A nanobody against a bacterial Zn-ribbon-containing protein

Our starting design is a nanobody that sits against a mostly helical face of a bacterial Zn-ribbon-containing protein. All structures and binding effects here are computed, and none has been tested by experiment.

The target sequence: MKTLGSFINKKTLSRGVVIDQQSVFYVFQIVIKDEYGRQGLENIVPISFRDRKIFLKTGSSFWENEILLKRKQIVAKINKEIGGEEIMDVVISQ

The starting nanobody: QVQLAETGGGLVQPGGARTLSCAASESLYRIFNTGWYRQAPGKPRELVAEITSKGRTFYGDSLKGRFTISRDNAANTVNLQMNNLAPEDTALYYCNANRLTFSGLLDYWGQGTQVTVSS

Predicted structure:
């Protein structure tokens, strides 16, 4: 059972293109939508990608705690969708 | 373009039950989250229930176990079972399907079906 993200990511990676921020944000948002639905998408917003980290803004301390609790799982799901070990961490930023 | 058609609305007595059904014009499998929203006159639209493409469910805070969302991918329908209905559940109920694009979340809405809980 494959997701749309894995199809898109395989095409990008097979061409040797360096994965860009827009693609990383898209995969991140797919993972968040699958995990937390619309409320997750509205409250967990990616703001930058640098140093192999995705920096996030959250809508409340509840969502901050959700991300911190599942941090490693979220990173693993993103990398699975990308098809590689491209992301090291997700970081909550203010 | 996804088209959504709600059925199952109507008049119901307090304490009663009703099932709403939403049929989609194309497959919702894998890329769409789906849900039910409602809007009473003079009030903002609110989440009733959402079911993700992977089957995770979320409910509005005020519904506390009275409503159950389910999704039949073979029939391409999204259903809302409503139990123990009360006058405050009177509203226009909308089916929603949404998918994420590179430009953001894209929503598709049905026309709505009226549920009226009369005394």
């Amino acid at each position: 059972m494959k997701t749309l993200g894995s199809f898109i990511n395989k095409k990008t990676l097979s061409r040797g293109v360096v994965i860009d921020q827009q693609s990383v944000f898209y995969v991140f948002q797919i993972v968040i939508k699958d995990e937390y639905g619309r409320q997750g998408l509205e409250n967990i917003v990616p703001i930058s990608f640098r140093d192999r980290k995705i920096f996030l803004k959250t809508g409340s301390s509840f969502w901050e705690n959700e991300i911190l609790l599942k941090r490693k799982q979220i990173v693993a799901k993103i990398n699975k969708e990308i098809g590689g070990e491209e992301i090291m961490d997700v970081v909550i930023s203010q | 373009q996804v088209q959504l058609a709600e059925t199952g609305g109507g008049l119901v007595q307090p304490g009663g039950a009703r099932t709403l059904s939403c049929a989609a014009s194309e497959s919702l499998y894998r890329i769409f989250n789906t849900g039910w929203y409602r809007q009473a006159p003079g009030k903002p639209r609110e989440l009733v229930a959402e079911i993700t493409s992977k089957g995770r469910t979320f409910y509005g805070d005020s519904l506390k176990g009275r409503f159950t969302i389910s999704r039949d991918n073979a029939a391409n329908t999204v259903n809302l079972q409503m139990n123990n209905l009360a006058p405050e559940d009177t509203a226009l109920y909308y089916c929603n399907a949404n998918r994420l694009t590179f430009s953001g979340l894209l929503d598709y809405w049905g026309q709505g079906t009226q549920v009226t809980v009369s005394s």

Residues are numbered sequentially along each chain, without an antibody numbering scheme. The binder's CDR1 meets target K33, while CDR2 follows the target from D34 to R38. CDR3 lies against the helix bearing target Y26 and I30 and, with the binder's framework Y37, surrounds target R38. Each step mutates the best design so far, which we call the baseline.

We begin with F102Y, and predicted affinity is essentially unchanged. This CDR3 ring packs against target Y26, and as tyrosine it also reaches Q22. The added hydroxyl seems to be tolerated without offering an advantage, so we keep phenylalanine.

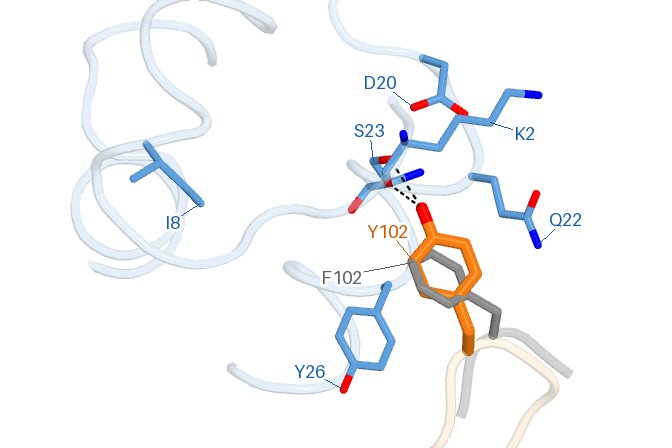
F102Y near target Q22 and Y26, with the old side chain in gray, the new one in orange and target residues in blue. Throughout, dashed lines are the polar contacts of just the one model drawn; only those that persist from model to model count as bonds in the text.

When R56K, L105I and D107G are introduced together, predicted binding declines sharply. In the baseline, CDR2's R56 forms a salt bridge with target E35. In CDR3, L105 rests on target K33, R38 and L41, and D107 pairs with R38. The variant has no reliable pose. Losing the acid beside R38 may matter, but we cannot separate the mutations.

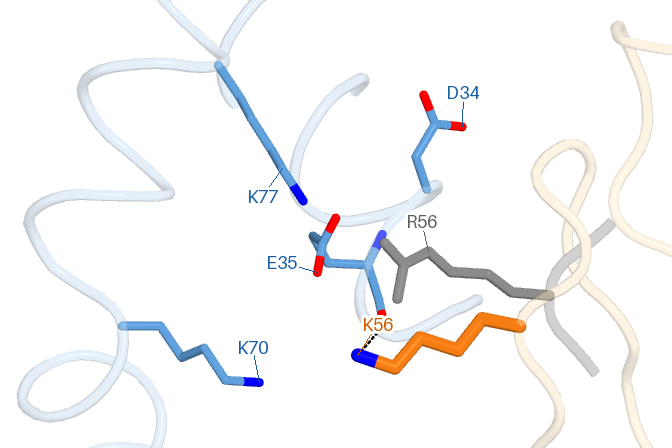
R56K with target D34, E35, K70 and K77.

In this binder, T101G reduces predicted binding. Either residue only grazes target Y26, but binder L105 loses its packing on target K33. Glycine may loosen CDR3, weakening contacts further along the loop.

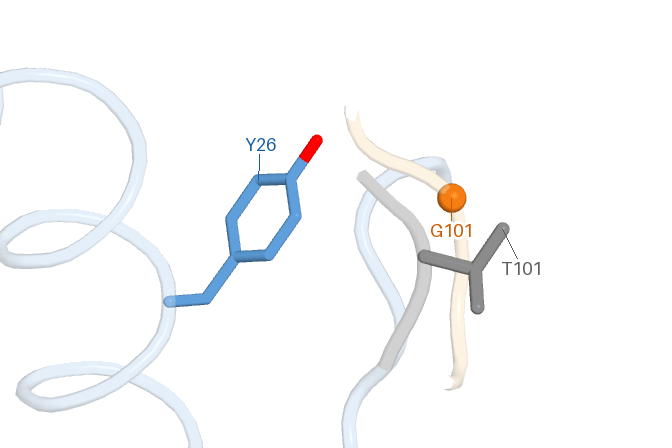
T101G beside target Y26.

Modelled affinity after F58L, L105F and D107P is greatly reduced, and no dependable pose emerges. These mutations remove the CDR2 ring that lies on target Y36, put more bulk near target R38, and replace that arginine's acidic partner with a rigid proline. Any of them could be responsible.

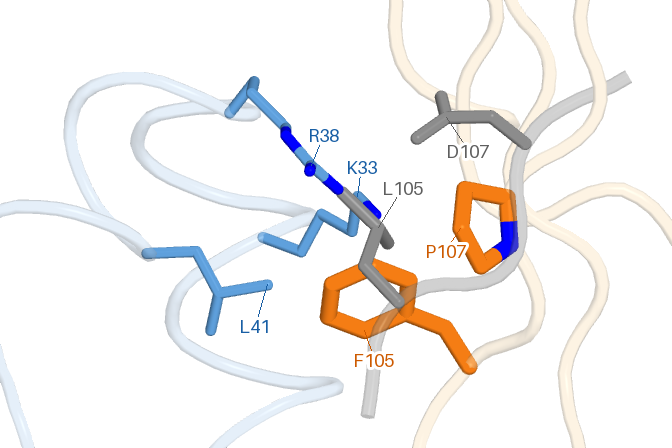
L105F and D107P with target K33, R38 and L41.

With K54H, R56H and D107Y, predicted binding falls steeply. The original residues form salt bridges with target D34, E35 and R38, respectively. Histidine is mostly neutral and tyrosine uncharged, so lost charge pairing is a plausible cause, although the variant's placement is too uncertain to confirm it.

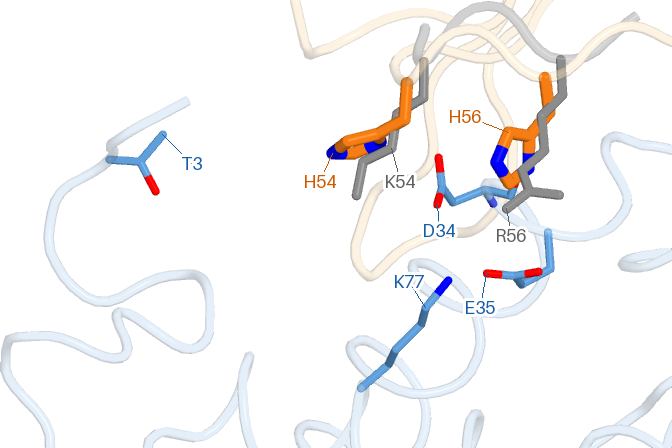
R56H and K54H with target D34, E35 and K77.

The combination of E50P, R56K and N98K also greatly reduces predicted binding and leaves the pose unresolved. Binder E50 normally lies against target G37 and hydrogen-bonds to the backbone of R38, which a proline side chain cannot do. Lysine shortens the reach from 56 to target E35, and at 98 it could crowd positive charge near target K33 and R38.

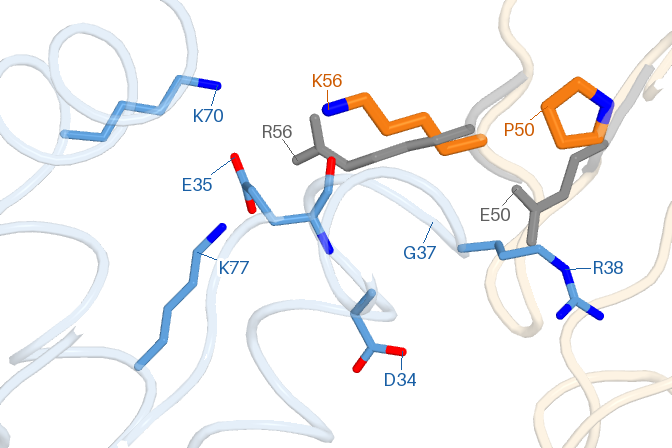
E50P and R56K, laid onto the earlier design's pose, with target E35, G37 and R38.

Expected affinity after F32Y stays about the same. Both versions of this CDR1 ring merely brush target K33. Binder N98 picks up a hydrogen bond to that lysine, with no evident benefit.

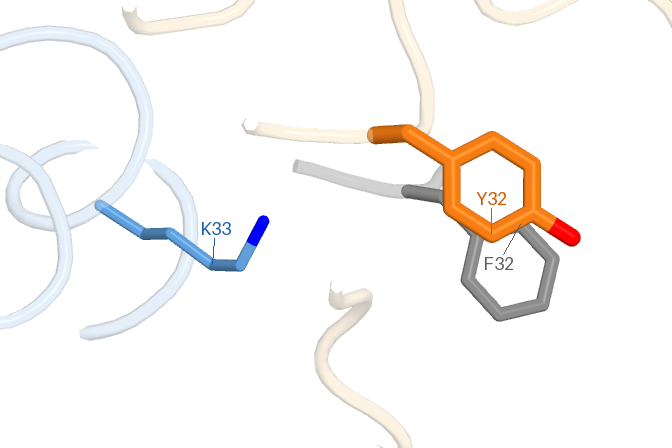
F32Y beside target K33.

When F58T is introduced alone, predicted binding drops drastically and the nanobody has no trustworthy pose. A small, branched threonine probably cannot replace the broad surface that phenylalanine presents to target Y36. Here we can tie the loss to one position.

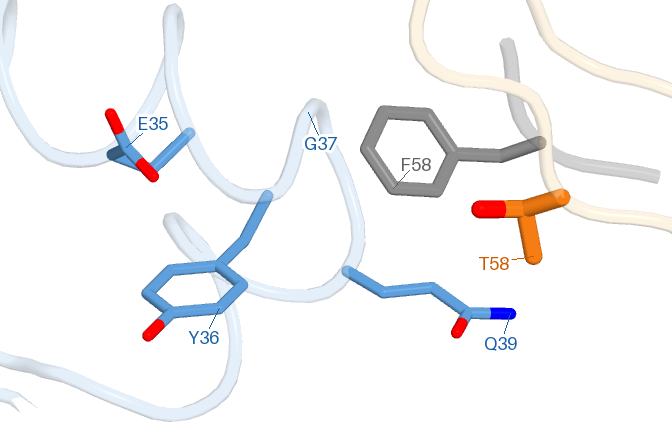
F58T with target E35, Y36, G37 and Q39.

The mutation I31V does not appreciably alter predicted binding. Isoleucine makes only glancing contact with target K33, and valine has no consistent partner, while binder N98 again bonds to K33. This CDR1 side chain appears to contribute little.

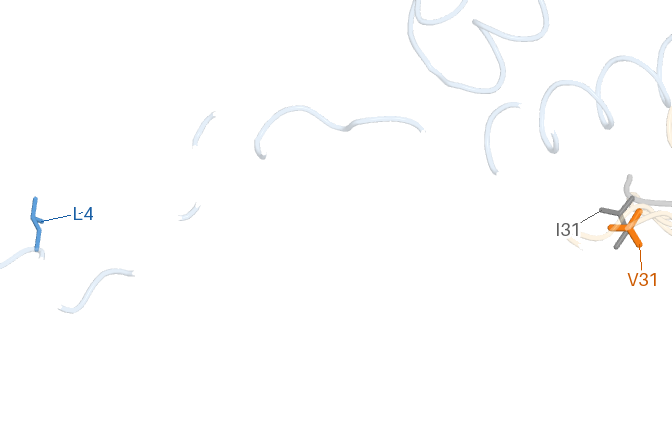
I31V with target L4.

Predicted affinity after R30S is also about unchanged. Arginine reaches from CDR1 to the target's amino terminus, touching M1 and bonding to the backbone of K2. Serine gives up both, and the bond from binder N98 to target K33 reappears. Those terminal contacts seem dispensable.

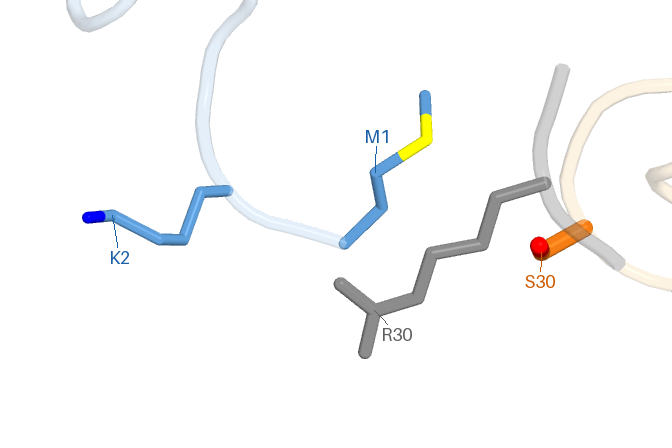
R30S with target M1 and K2.

When we introduce L100V, modelled binding holds steady. Valine keeps leucine's packing on target Y26, Q29, I30 and K33, although the backbone hydrogen bond to Y26 disappears and binder L105 slips off K33. Either aliphatic side chain apparently covers this patch adequately.

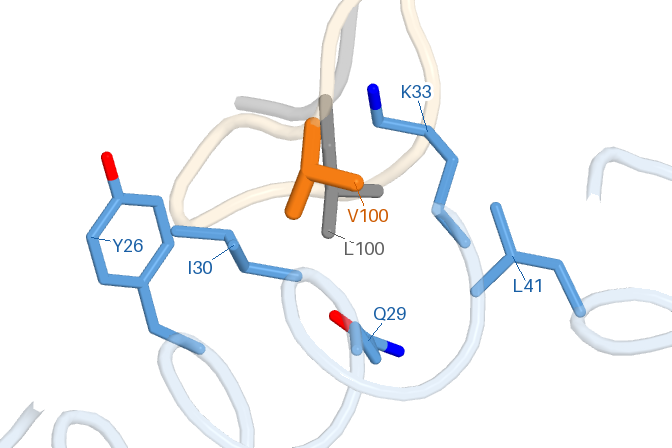
L100V with target Y26, Q29, I30, K33 and L41.

Together, F58Y, T101Q and F102Y sharply reduce predicted binding, leaving no credible pose. Position 58 faces target Y36, while 101 and 102 lie near target Y26. Since F102Y is tolerated alone, suspicion falls on the extra hydroxyl at 58, the longer side chain at 101, or the combination. Our baseline is still the starting design.

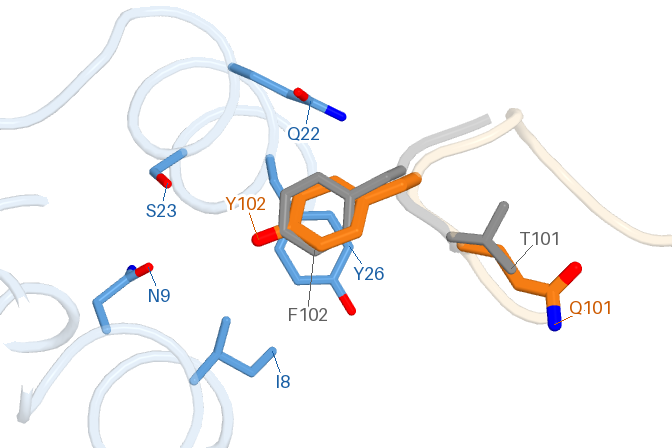
F102Y and T101Q with target Q22, S23 and Y26.

Predicted affinity after N98L is improved. Asparagine at this CDR3 position only skims target K33 and R38, whereas leucine packs against R38. Arginine has a hydrocarbon stem beneath its charged tip, which may explain why a nonpolar neighbor suits it. Binder L105 withdraws from K33 and R38, while in CDR2, T52 and S53 gain hydrogen bonds to target D34, and R56 no longer sits close to the positive charge of target K70. We carry N98L forward as the new baseline.

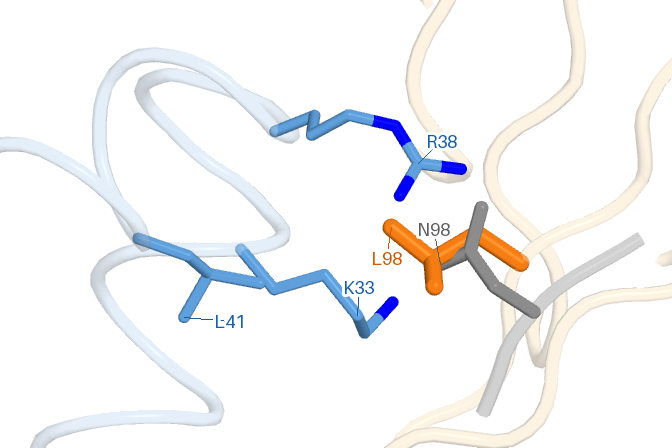
N98L with target K33, R38 and L41.

When N33Q is introduced into this baseline, predicted binding declines severely. The binder's asparagine, in CDR1, packs on target K33 and bonds to both its side chain and backbone. Glutamine, one carbon longer, engages target G37 and R38 instead, and the backbone bond from binder I31 to K33 is lost too. The same amide at a different reach seems a poor substitute.

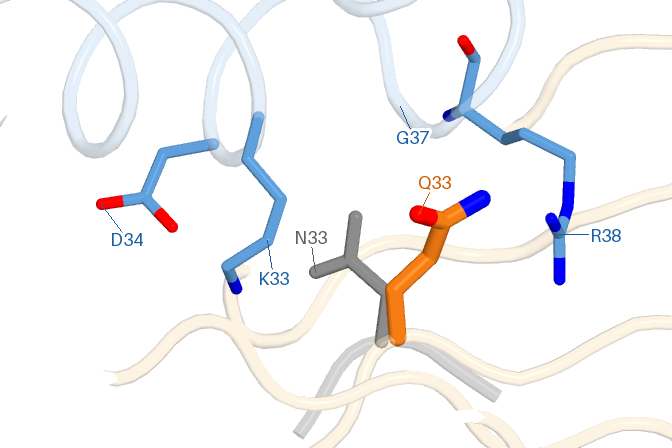
N33Q with target K33, D34, G37 and R38.

At the same position, N33Y greatly reduces predicted binding, this time without a convincing pose. A bulky phenol is unlikely to reproduce asparagine's bonds to target K33. Both replacements suggest that this site needs a short polar side chain.

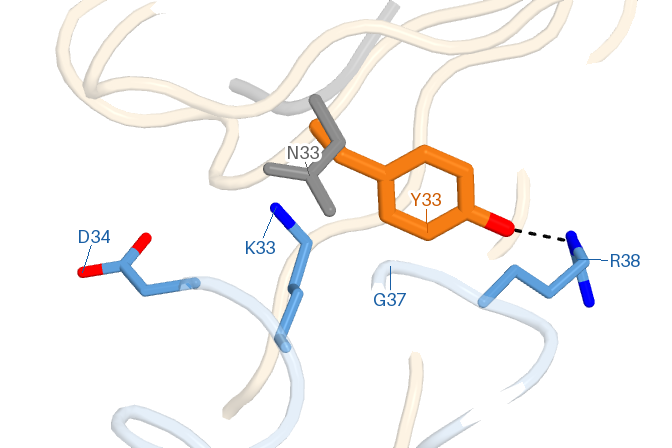
N33Y with target K33, D34, G37 and R38.

Computed affinity after T52S, F58H and S103F is much reduced. Serine at 52 still bonds to target D34 but lacks threonine's packing there. Histidine at 58 stays on target Y36 and adds a bond to the backbone of E35, while neither residue at 103 makes lasting contact. Binder K54 gains a salt bridge to target E81, but binder I31 and S53 lose their bonds to K33 and D34. A weaker hold on that pair may explain the loss, though no mutation is isolated.

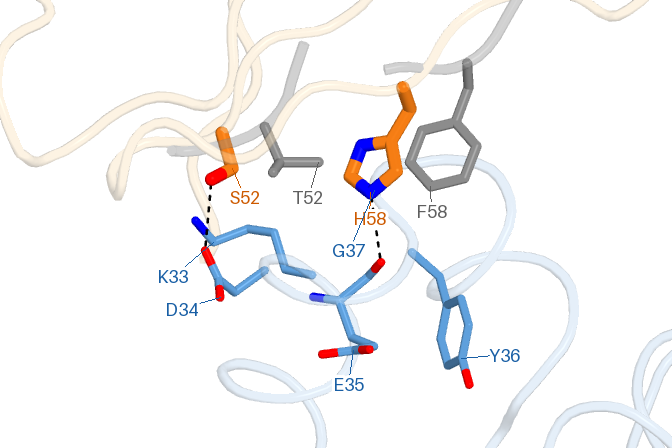
F58H and T52S with target K33, D34, E35, Y36 and G37.

With E50N, predicted binding declines. The shorter asparagine leaves target G37 and R38 and bonds to Q39. Binder F58 also gains contact with Q39, but binder R56 loses its salt bridge to E35, and binder N33 loses a bond to K33. Glutamate's length and charge may help keep the binder aligned along this stretch.

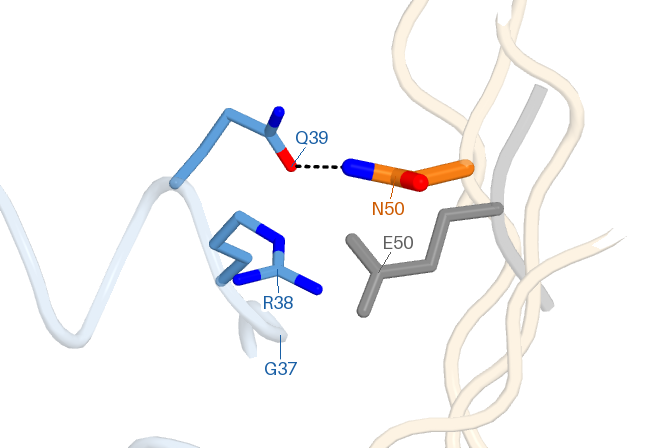
E50N with target G37, R38 and Q39.

In this binder, I31G, F58H and L105R together boost predicted binding. Glycine keeps the backbone bond to target K33, which needs no side chain. Histidine again packs on target Y36 and bonds to the backbone of E35. Arginine replaces a leucine that only grazed target L41 and sits near the like charge of R38, so its contacts offer no explanation for the gain. Binder Y37 now packs on target R38, and binder L100 trades target Y26 for L41. Since F58H also appears in a much poorer variant, we credit only the combination, and keep all three.

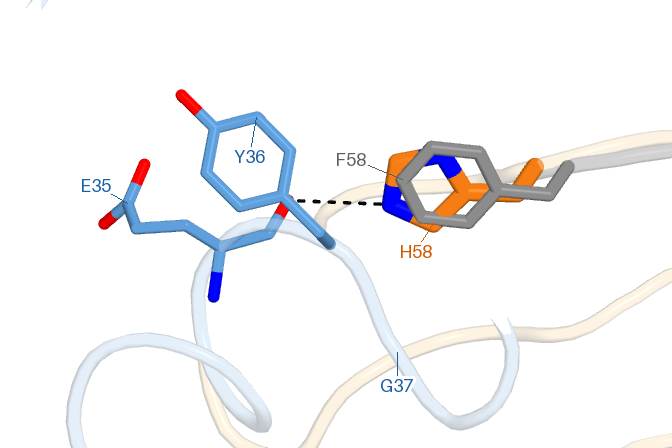
F58H with target E35, Y36 and G37.

That design is the best overall. It carries I31G, F58H, N98L and L105R, has a confidently modelled interface, and is predicted to bind far better than the start.

Its sequence: QVQLAETGGGLVQPGGARTLSCAASESLYRGFNTGWYRQAPGKPRELVAEITSKGRTHYGDSLKGRFTISRDNAANTVNLQMNNLAPEDTALYYCNALRLTFSGRLDYWGQGTQVTVSS

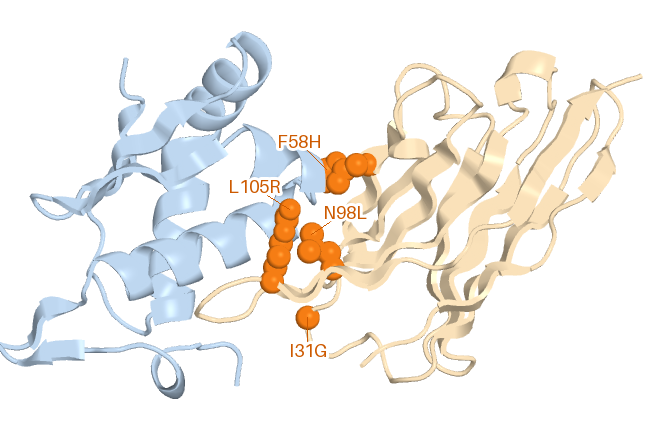
The whole final complex, with the target in pale blue, the binder in pale orange and side chains that differ from the start as orange spheres.

So what does this target want? The predictions favor a close fit along its stretch from K33 to R38. Target K33 is best served by asparagine at binder 33, supported by the backbone at 31. Target D34 takes hydrogen bonds from binder T52 and S53, and target E35 pairs with binder R56. Target Y36 suits a ring at binder 58, either phenylalanine or, in the right company, histidine. Around target R38, the predictions favor glutamate at 50, leucine at 98, and polar partners in binder Y37, N96 and D107. An aliphatic residue at 100 and an aromatic one at 102 cover the neighboring target helix.

The modelled results argue against enlarging binder 33, shortening 50, or placing threonine at 58 or glycine at 101. Replacing R56 or D107 also looks risky, though both change only alongside other mutations. The side chains at binder 30 to 32 appear more forgiving, and an extra contact seems to offer little when it comes at the expense of the hold on target K33 through R38.